Mutating a minibinder against a pyridoxamine 5'-phosphate oxidase domain protein

The target is a pyridoxamine 5'-phosphate oxidase N-terminal domain-containing protein from Bacillota.

Target sequence: MTKEDVLELLPNGTMGYFSTVNADGFPETRFWQFQFEEDGKFYFATNNTKDVFKEVVKNPKVGFTTAEATGKHIIRIVGKATIITKPSEKEEAYSKMDKVVLSLYKTWSNPLLEIFYISDCEIKFTKGFALPEVIKD

Starting binder sequence: MSAEELLEFIEEFIDDVFDENGKTEQDEELEKFAKSELKKQKGKSLSEIRAFFFTLVLLIDFYLFN

Backbone model:
Amino acid sequence: MTKEDVLELLPNGTMGYFSTVNADGFPETRFWQFQFEEDGKFYFATNNTKDVFKEVVKNPKVGFTTAEATGKHIIRIVGKATIITKPSEKEEAYSKMDKVVLSLYKTWSNPLLEIFYISDCEIKFTKGFALPEVIKD
Amino acid sequence: MSAEELLEFIEEFIDDVFDENGKTEQDEELEKFAKSELKKQKGKSLSEIRAFFFTLVLLIDFYLFN
Repeated sequence: MTKEDVLELLPNGTMGYFSTVNADGFPETRFWQFQFEEDGKFYFATNNTKDVFKEVVKNPKVGFTTAEATGKHIIRIVGKATIITKPSEKEEAYSKMDKVVLSLYKTWSNPLLEIFYISDCEIKFTKGFALPEVIKD
Repeated sequence: MSAEELLEFIEEFIDDVFDENGKTEQDEELEKFAKSELKKQKGKSLSEIRAFFFTLVLLIDFYLFN
């Protein structure tokens, strides 16, 4: 299974479980929408008033897990989060976001909008009942 | 339950959720988005509409409540 094969099974806008470490060192997990992948970076967007954003700022070690609705495959990603602070980079990433994000924020410069990506990723893939496969670049 | 009945149920679900919870400008935009996406489901199979509804519930949960 190549990285490209896995990416075909992770369409833009896919919902999954996103995991963070809170200020007390406990795991937190919630549903979150994956936006897109580019150059080994997995992009996400959030409102900066939410706990998940504050947690990512304090501890960039994060995970994202998604499973196809009928159980055909599971994708697990762990890596390091980086918040986009350069305006030109934020504008470019925003232009590629899912329609729901575009509807909610209207412009890339919305003061509530934060965009980050996960990099240095370890990707694991499971098809059916097979053992997980670590996906290499 | 027919595809048409499910579409009607989903529309009522959206109305109910946002009547009780939609307070911000972003919440209003999320409601508009959800209704627009629901209209695109007309003519689809029951299984396709159920999959849409599952995804919609998750999106609303994240963007409205989390």

All structures and outcomes here come from computed predictions of the interface, not from measurements.

Step 1. E29Y+K40Q, made on the starting design, is expected to hurt. In the parent, binder E29 forms a salt bridge with target K106, while binder K40 sits near the like charge of target K99. The mutant cannot be placed reliably on the target. Losing the salt bridge may outweigh any relief from repulsion, but the effects cannot be separated.

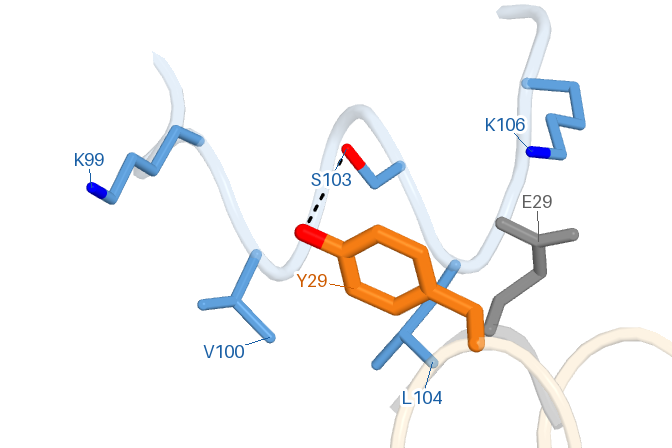
E29Y is shown near target K99, L104 and K106, with the old side chain gray, the new one orange and target residues blue. The close-ups each come from a single predicted structure, whose polar contacts are dashed; the text follows the consensus of the predictions, so the two can differ.

Step 2. L59A is computed to be unfavorable. The leucine, on binder helix 3, rests against target M15 and Q33, and with alanine no convincing bound arrangement emerges. A methyl group is probably too small to fill that space.

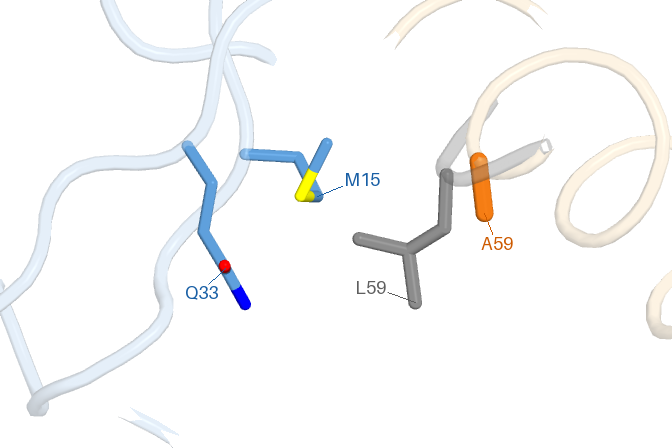
L59A is shown with target M15 and Q33.

Step 3. With L30R, the modelled interface deteriorates. Binder L30, on helix 2, lies against target L104, so the mutation puts a charge into a hydrophobic contact. That is a plausible cost, though the mutant's placement is too uncertain to confirm it.

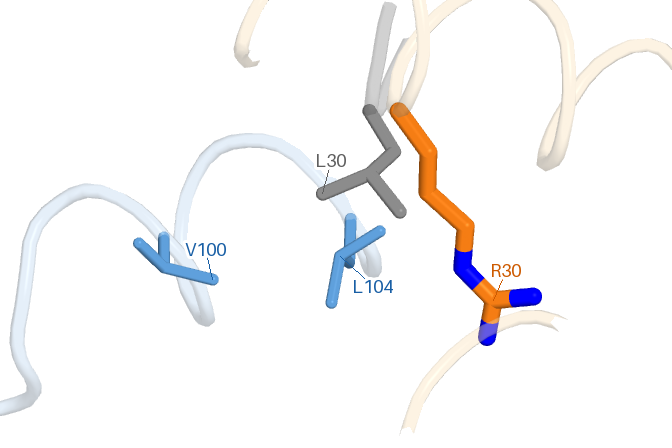
L30R appears beside target V100 and L104.

Step 4. E29D+F62E is predicted to be neutral. Binder D29 keeps the salt bridge to target K106. Binder F62 lies against target F31 and W32, whereas E62 contacts W32 and Q33 and hydrogen bonds to the Q33 backbone. Gains and losses may cancel, and the starting design remains the parent.

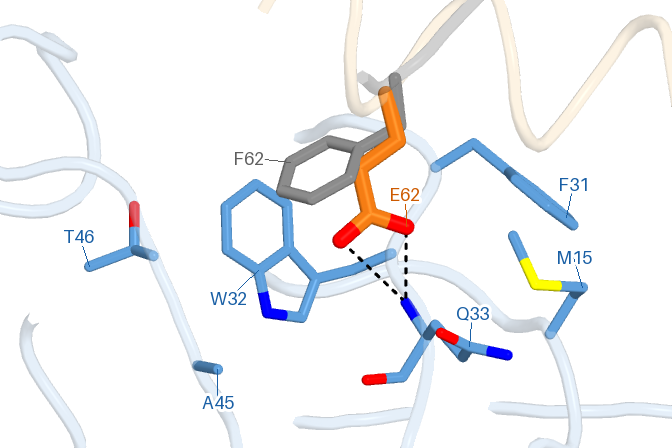
F62E is shown among target F31, W32 and Q33.

Step 5. F62Q is expected to help greatly. The glutamine gives up target F31, stays against W32 and hydrogen bonds to the Q33 backbone. A neutral amide may satisfy that backbone without the cost of partly burying a charge, as glutamate might. Elsewhere, binder F33 gains contact with target S103, binder E37 meets target K99, and binder Y63 adds a hydrogen bond to target Q35, although binder Q26 loses its bond to the target L104 backbone. This mutant becomes the parent.

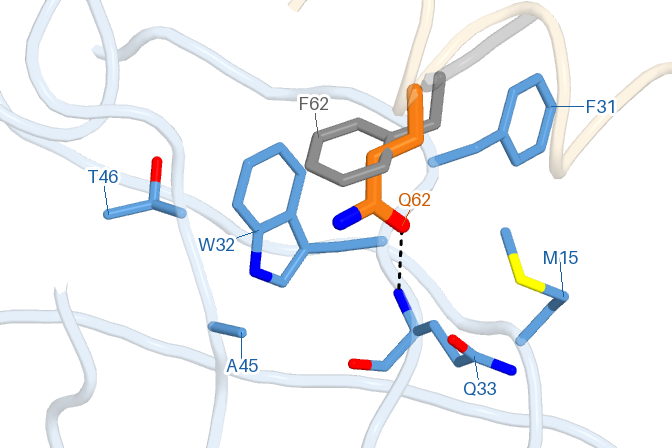
F62Q is shown among target F31, W32 and Q33.

Step 6. N66K is predicted to be very harmful. In the new parent, the binder's terminal asparagine leans on target R30, and the lysine mutant has no dependable binding geometry. Repulsion from target R30 and nearby K50 is a reasonable explanation.

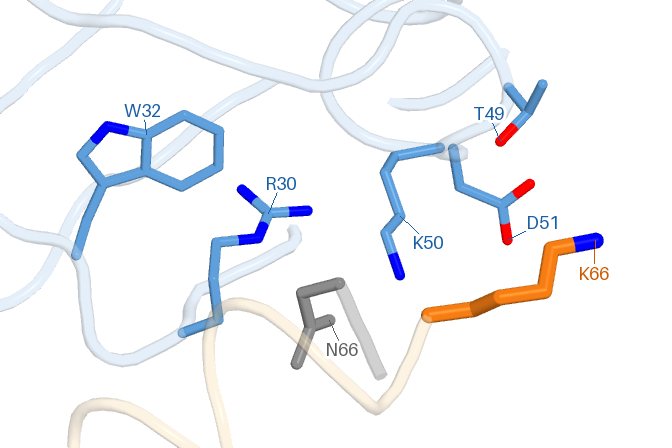
N66K appears near target R30, K50 and D51.

Step 7. L59V is computed to make little difference. Valine only grazes target M15 and V100, where leucine sits against M15 and Q33. Compared with alanine in step 2, it may retain just enough hydrophobic bulk. The parent keeps leucine.

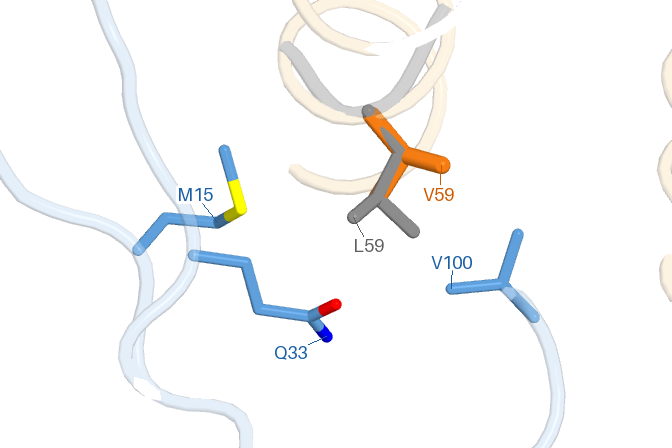
L59V is shown with target M15, Q33 and V100.

Step 8. With K40R+Q62Y, the modelled interface deteriorates sharply. Binder K40 is near target K99, but R40 finds no lasting partner. Binder Y62 spreads across target R30, F31, W32, K50 and V52, with hydrogen bonds to W32 and T46 replacing the one to the Q33 backbone. Its neighbour Y63 gains a backbone bond to target K50 but loses its bonds to target Q33 and Q35 and its contact with V101. The large ring may displace a better arrangement despite its own added contacts, though K40R could contribute.

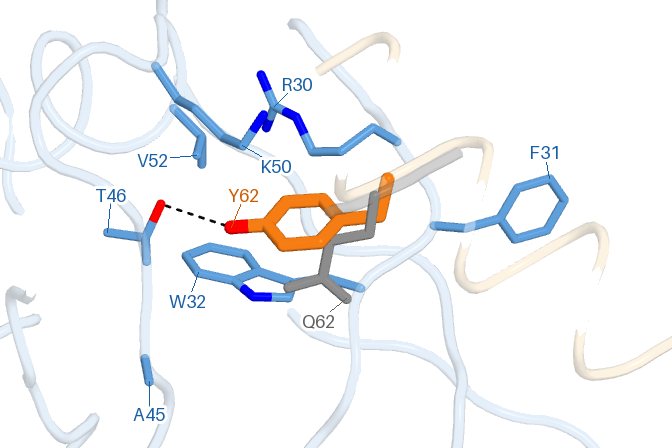
Q62Y is shown among target R30, F31, W32, T46, K50 and V52.

Step 9. L59A+F65A is computed to be strongly unfavorable. It removes the leucine lying against target M15 and Q33 and a phenylalanine that only brushes target K50, leaving no trustworthy model of the complex. This agrees with step 2, but the larger penalty cannot be assigned to F65A, since the parent also differs.

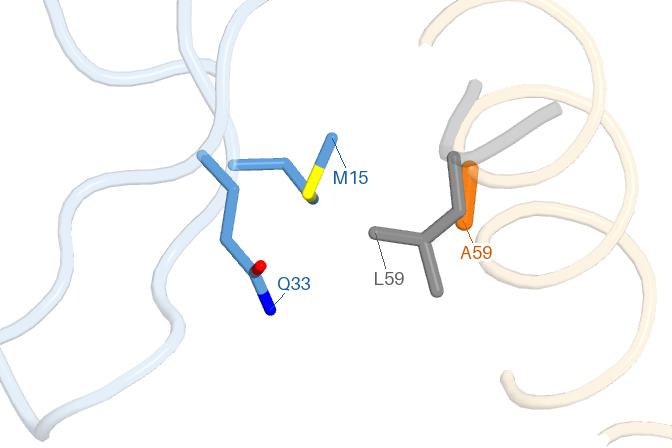
L59A appears beside target M15 and Q33.

Step 10. Y63F is predicted to be harmless, with no gain to carry forward. The ring still sits against target V100, V101 and L104, while the hydrogen bonds to target Q33 and Q35 disappear with the hydroxyl. Ring packing therefore seems to matter more here, and losing those bonds is unlikely to explain step 8 alone.

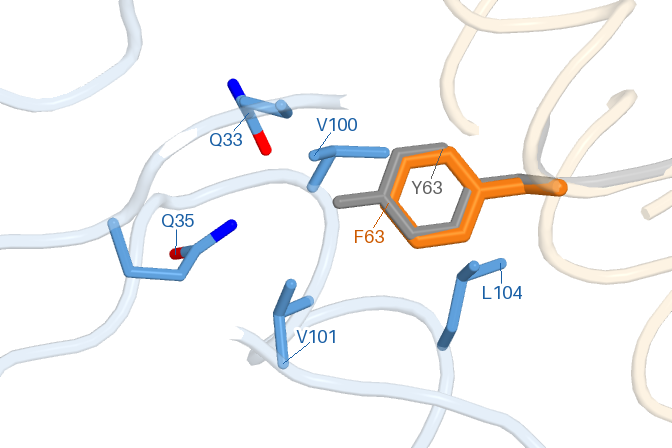
Y63F is shown with target Q33, Q35, V100, V101 and L104.

Step 11. Q26E+N66D is expected to hurt badly. Locally both look attractive: binder E26 keeps the glutamine's contacts with target N47, L104 and Y105 and adds a hydrogen bond to Y105, while binder D66 turns the contact with target R30 into a salt bridge and touches K50. However, binder Y63 loses target Q35 and V101, and the backbone of binder L64 loses its bond to target K50. The end of helix 3 may shift, but the contacts do not clearly explain so large a penalty.

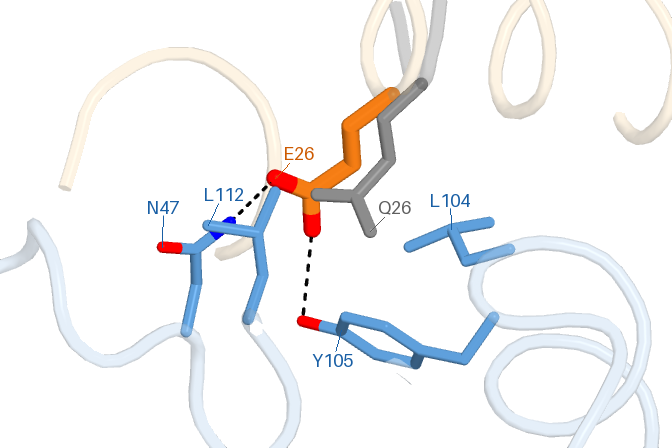
Q26E appears among target N47, L104, Y105 and L112.

Step 12. D61W+Q62G is predicted to be severely harmful. Binder W61 settles against target F31, which the aspartate hardly reaches. Binder G62 only skims target F31 and W32 and has no bond to the Q33 backbone. Contacts also rearrange elsewhere, with binder L64 again losing its bond to target K50. Replacing the useful amide with glycine, a poor helix former, is a likely cause, although neither mutation is tested alone.

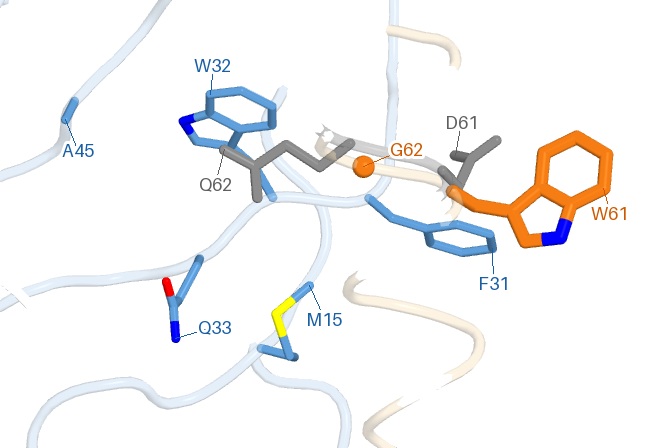
D61W+Q62G is shown with target M15, F31, W32 and Q33.

Step 13. F33Y+E37K is computed to be unfavorable. Binder F33 covers target K99, V100 and S103, while Y33 retains only V100. The charge reversal at binder position 37 removes the salt bridge to target K99 and leaves the new lysine without a steady partner. Either loss could account for the result.

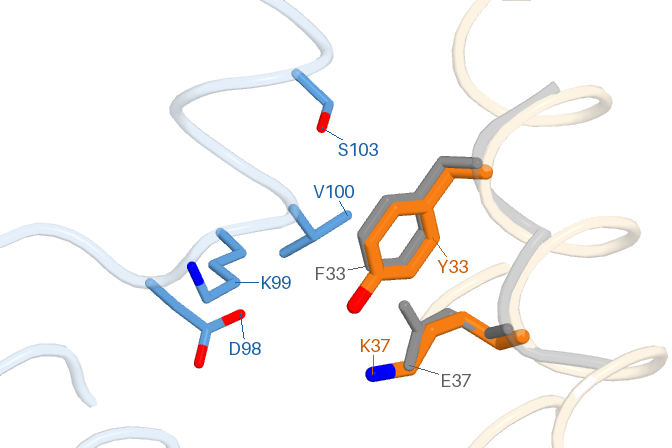
F33Y+E37K appears near target K99, V100 and S103.

Step 14. K39S leaves the modelled interface essentially unchanged. Neither side chain at this helix 2 position engages the target consistently, which probably explains the tolerance. The parent still carries only F62Q.

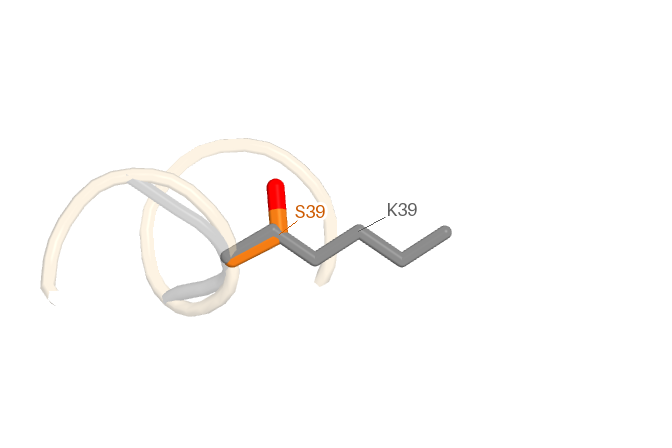
K39S is shown with no target residue close enough to draw.

Step 15. With E29N+T55R, the modelled interface improves. Binder N29 trades the salt bridge with target K106 for a hydrogen bond to the target L104 backbone. On helix 3, where T55 has no regular partner, R55 reaches the backbone of target G13 and hydrogen bonds to it. Binder Q26 leaves target N47 and L104 and picks up L112, while binder E37 loses its packing against target K99 but keeps the salt bridge. The new backbone bonds plausibly outweigh the losses, though neither mutation can be credited separately. Both are carried into the new parent.

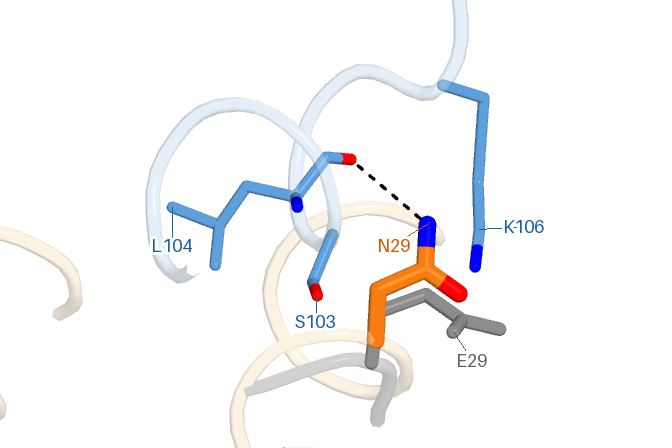
E29N is shown beside target S103, L104 and K106.

Step 16. F33W is expected neither to help nor to hurt, and is not kept. Tryptophan retains the phenylalanine's contacts with target V100 and S103 but not K99. Binder E37 loses its salt bridge to target K99, while binder L59 regains contact with target Q33. A larger aromatic ring seems to fit, and that salt bridge appears dispensable in this setting.

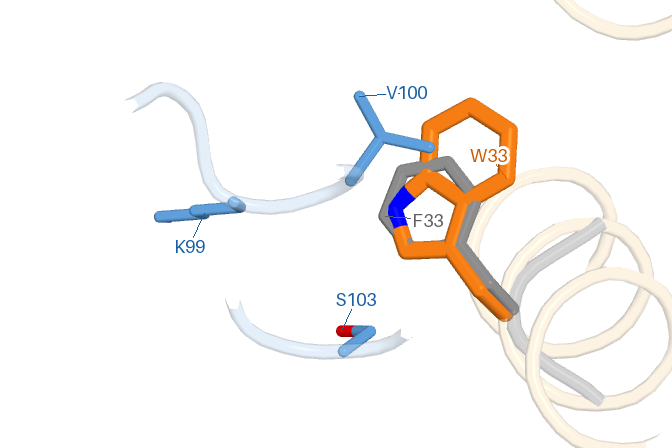
F33W appears with target K99, V100 and S103.

Step 17. F33E+D61I is computed to be highly unfavorable. The parent's F33 lies over target K99, V100 and S103, its D61 scarcely meets target F31, and the mutant cannot be positioned with confidence. Replacing a ring with a carboxylate beside target V100 may be costly, but a contribution from D61I cannot be excluded.

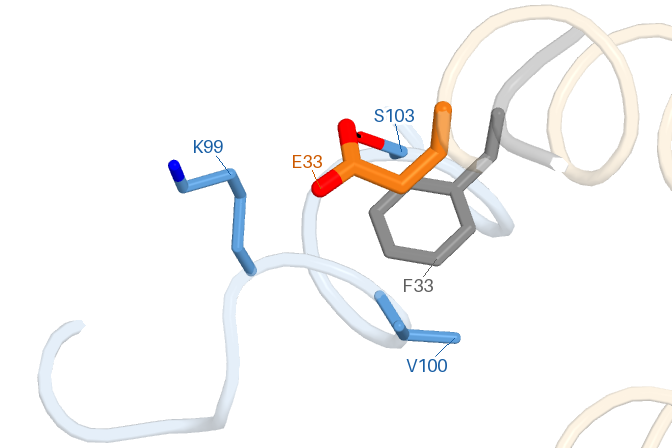
F33E is shown near target K99, V100 and S103.

The best design overall is the parent from step 15, carrying E29N+T55R+F62Q. Its interface is confidently modelled and predicted to be far better than that of the start.

Final binder sequence: MSAEELLEFIEEFIDDVFDENGKTEQDENLEKFAKSELKKQKGKSLSEIRAFFFRLVLLIDQYLFN

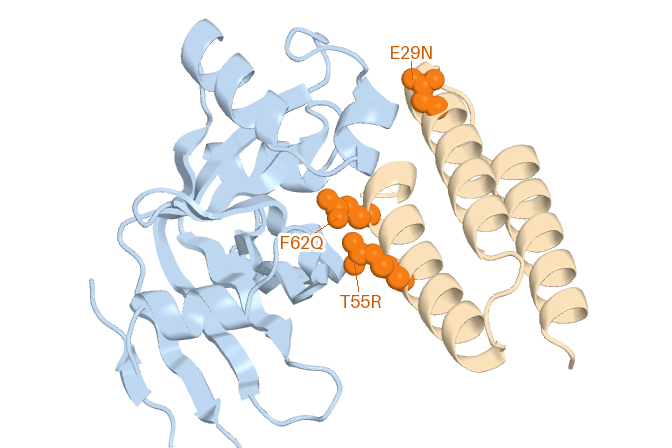
The final complex shows the target in pale blue and the binder in pale orange, with the side chains changed by E29N+T55R+F62Q as orange spheres.

For this target, the predictions favor hydrophobic packing combined with hydrogen bonds to the target's backbone. The clearest preference is glutamine at binder position 62, lying against target W32 and bonding to the Q33 backbone. Binder N29 and R55, favored as a pair, reach the backbone at target L104 and G13.

The packing comes from binder L30 against target L104, an aromatic ring at binder position 33 over target V100 and S103, leucine or valine at binder position 59 beside target M15, and tyrosine or phenylalanine at binder position 63 against target V100, V101 and L104. Binder L58 also covers target M15 and F31, though it is never varied.

On the binder, the predictions argue against alanine at 59, arginine at 30 and lysine at 66. With less certainty, because they appear only in double mutants, they also disfavor tyrosine or glycine at 62, glutamate at 33, and the pairs E29Y+K40Q, F33Y+E37K and Q26E+N66D. Extra contacts or a new salt bridge do not guarantee a better prediction, particularly when the neighbouring packing is disturbed.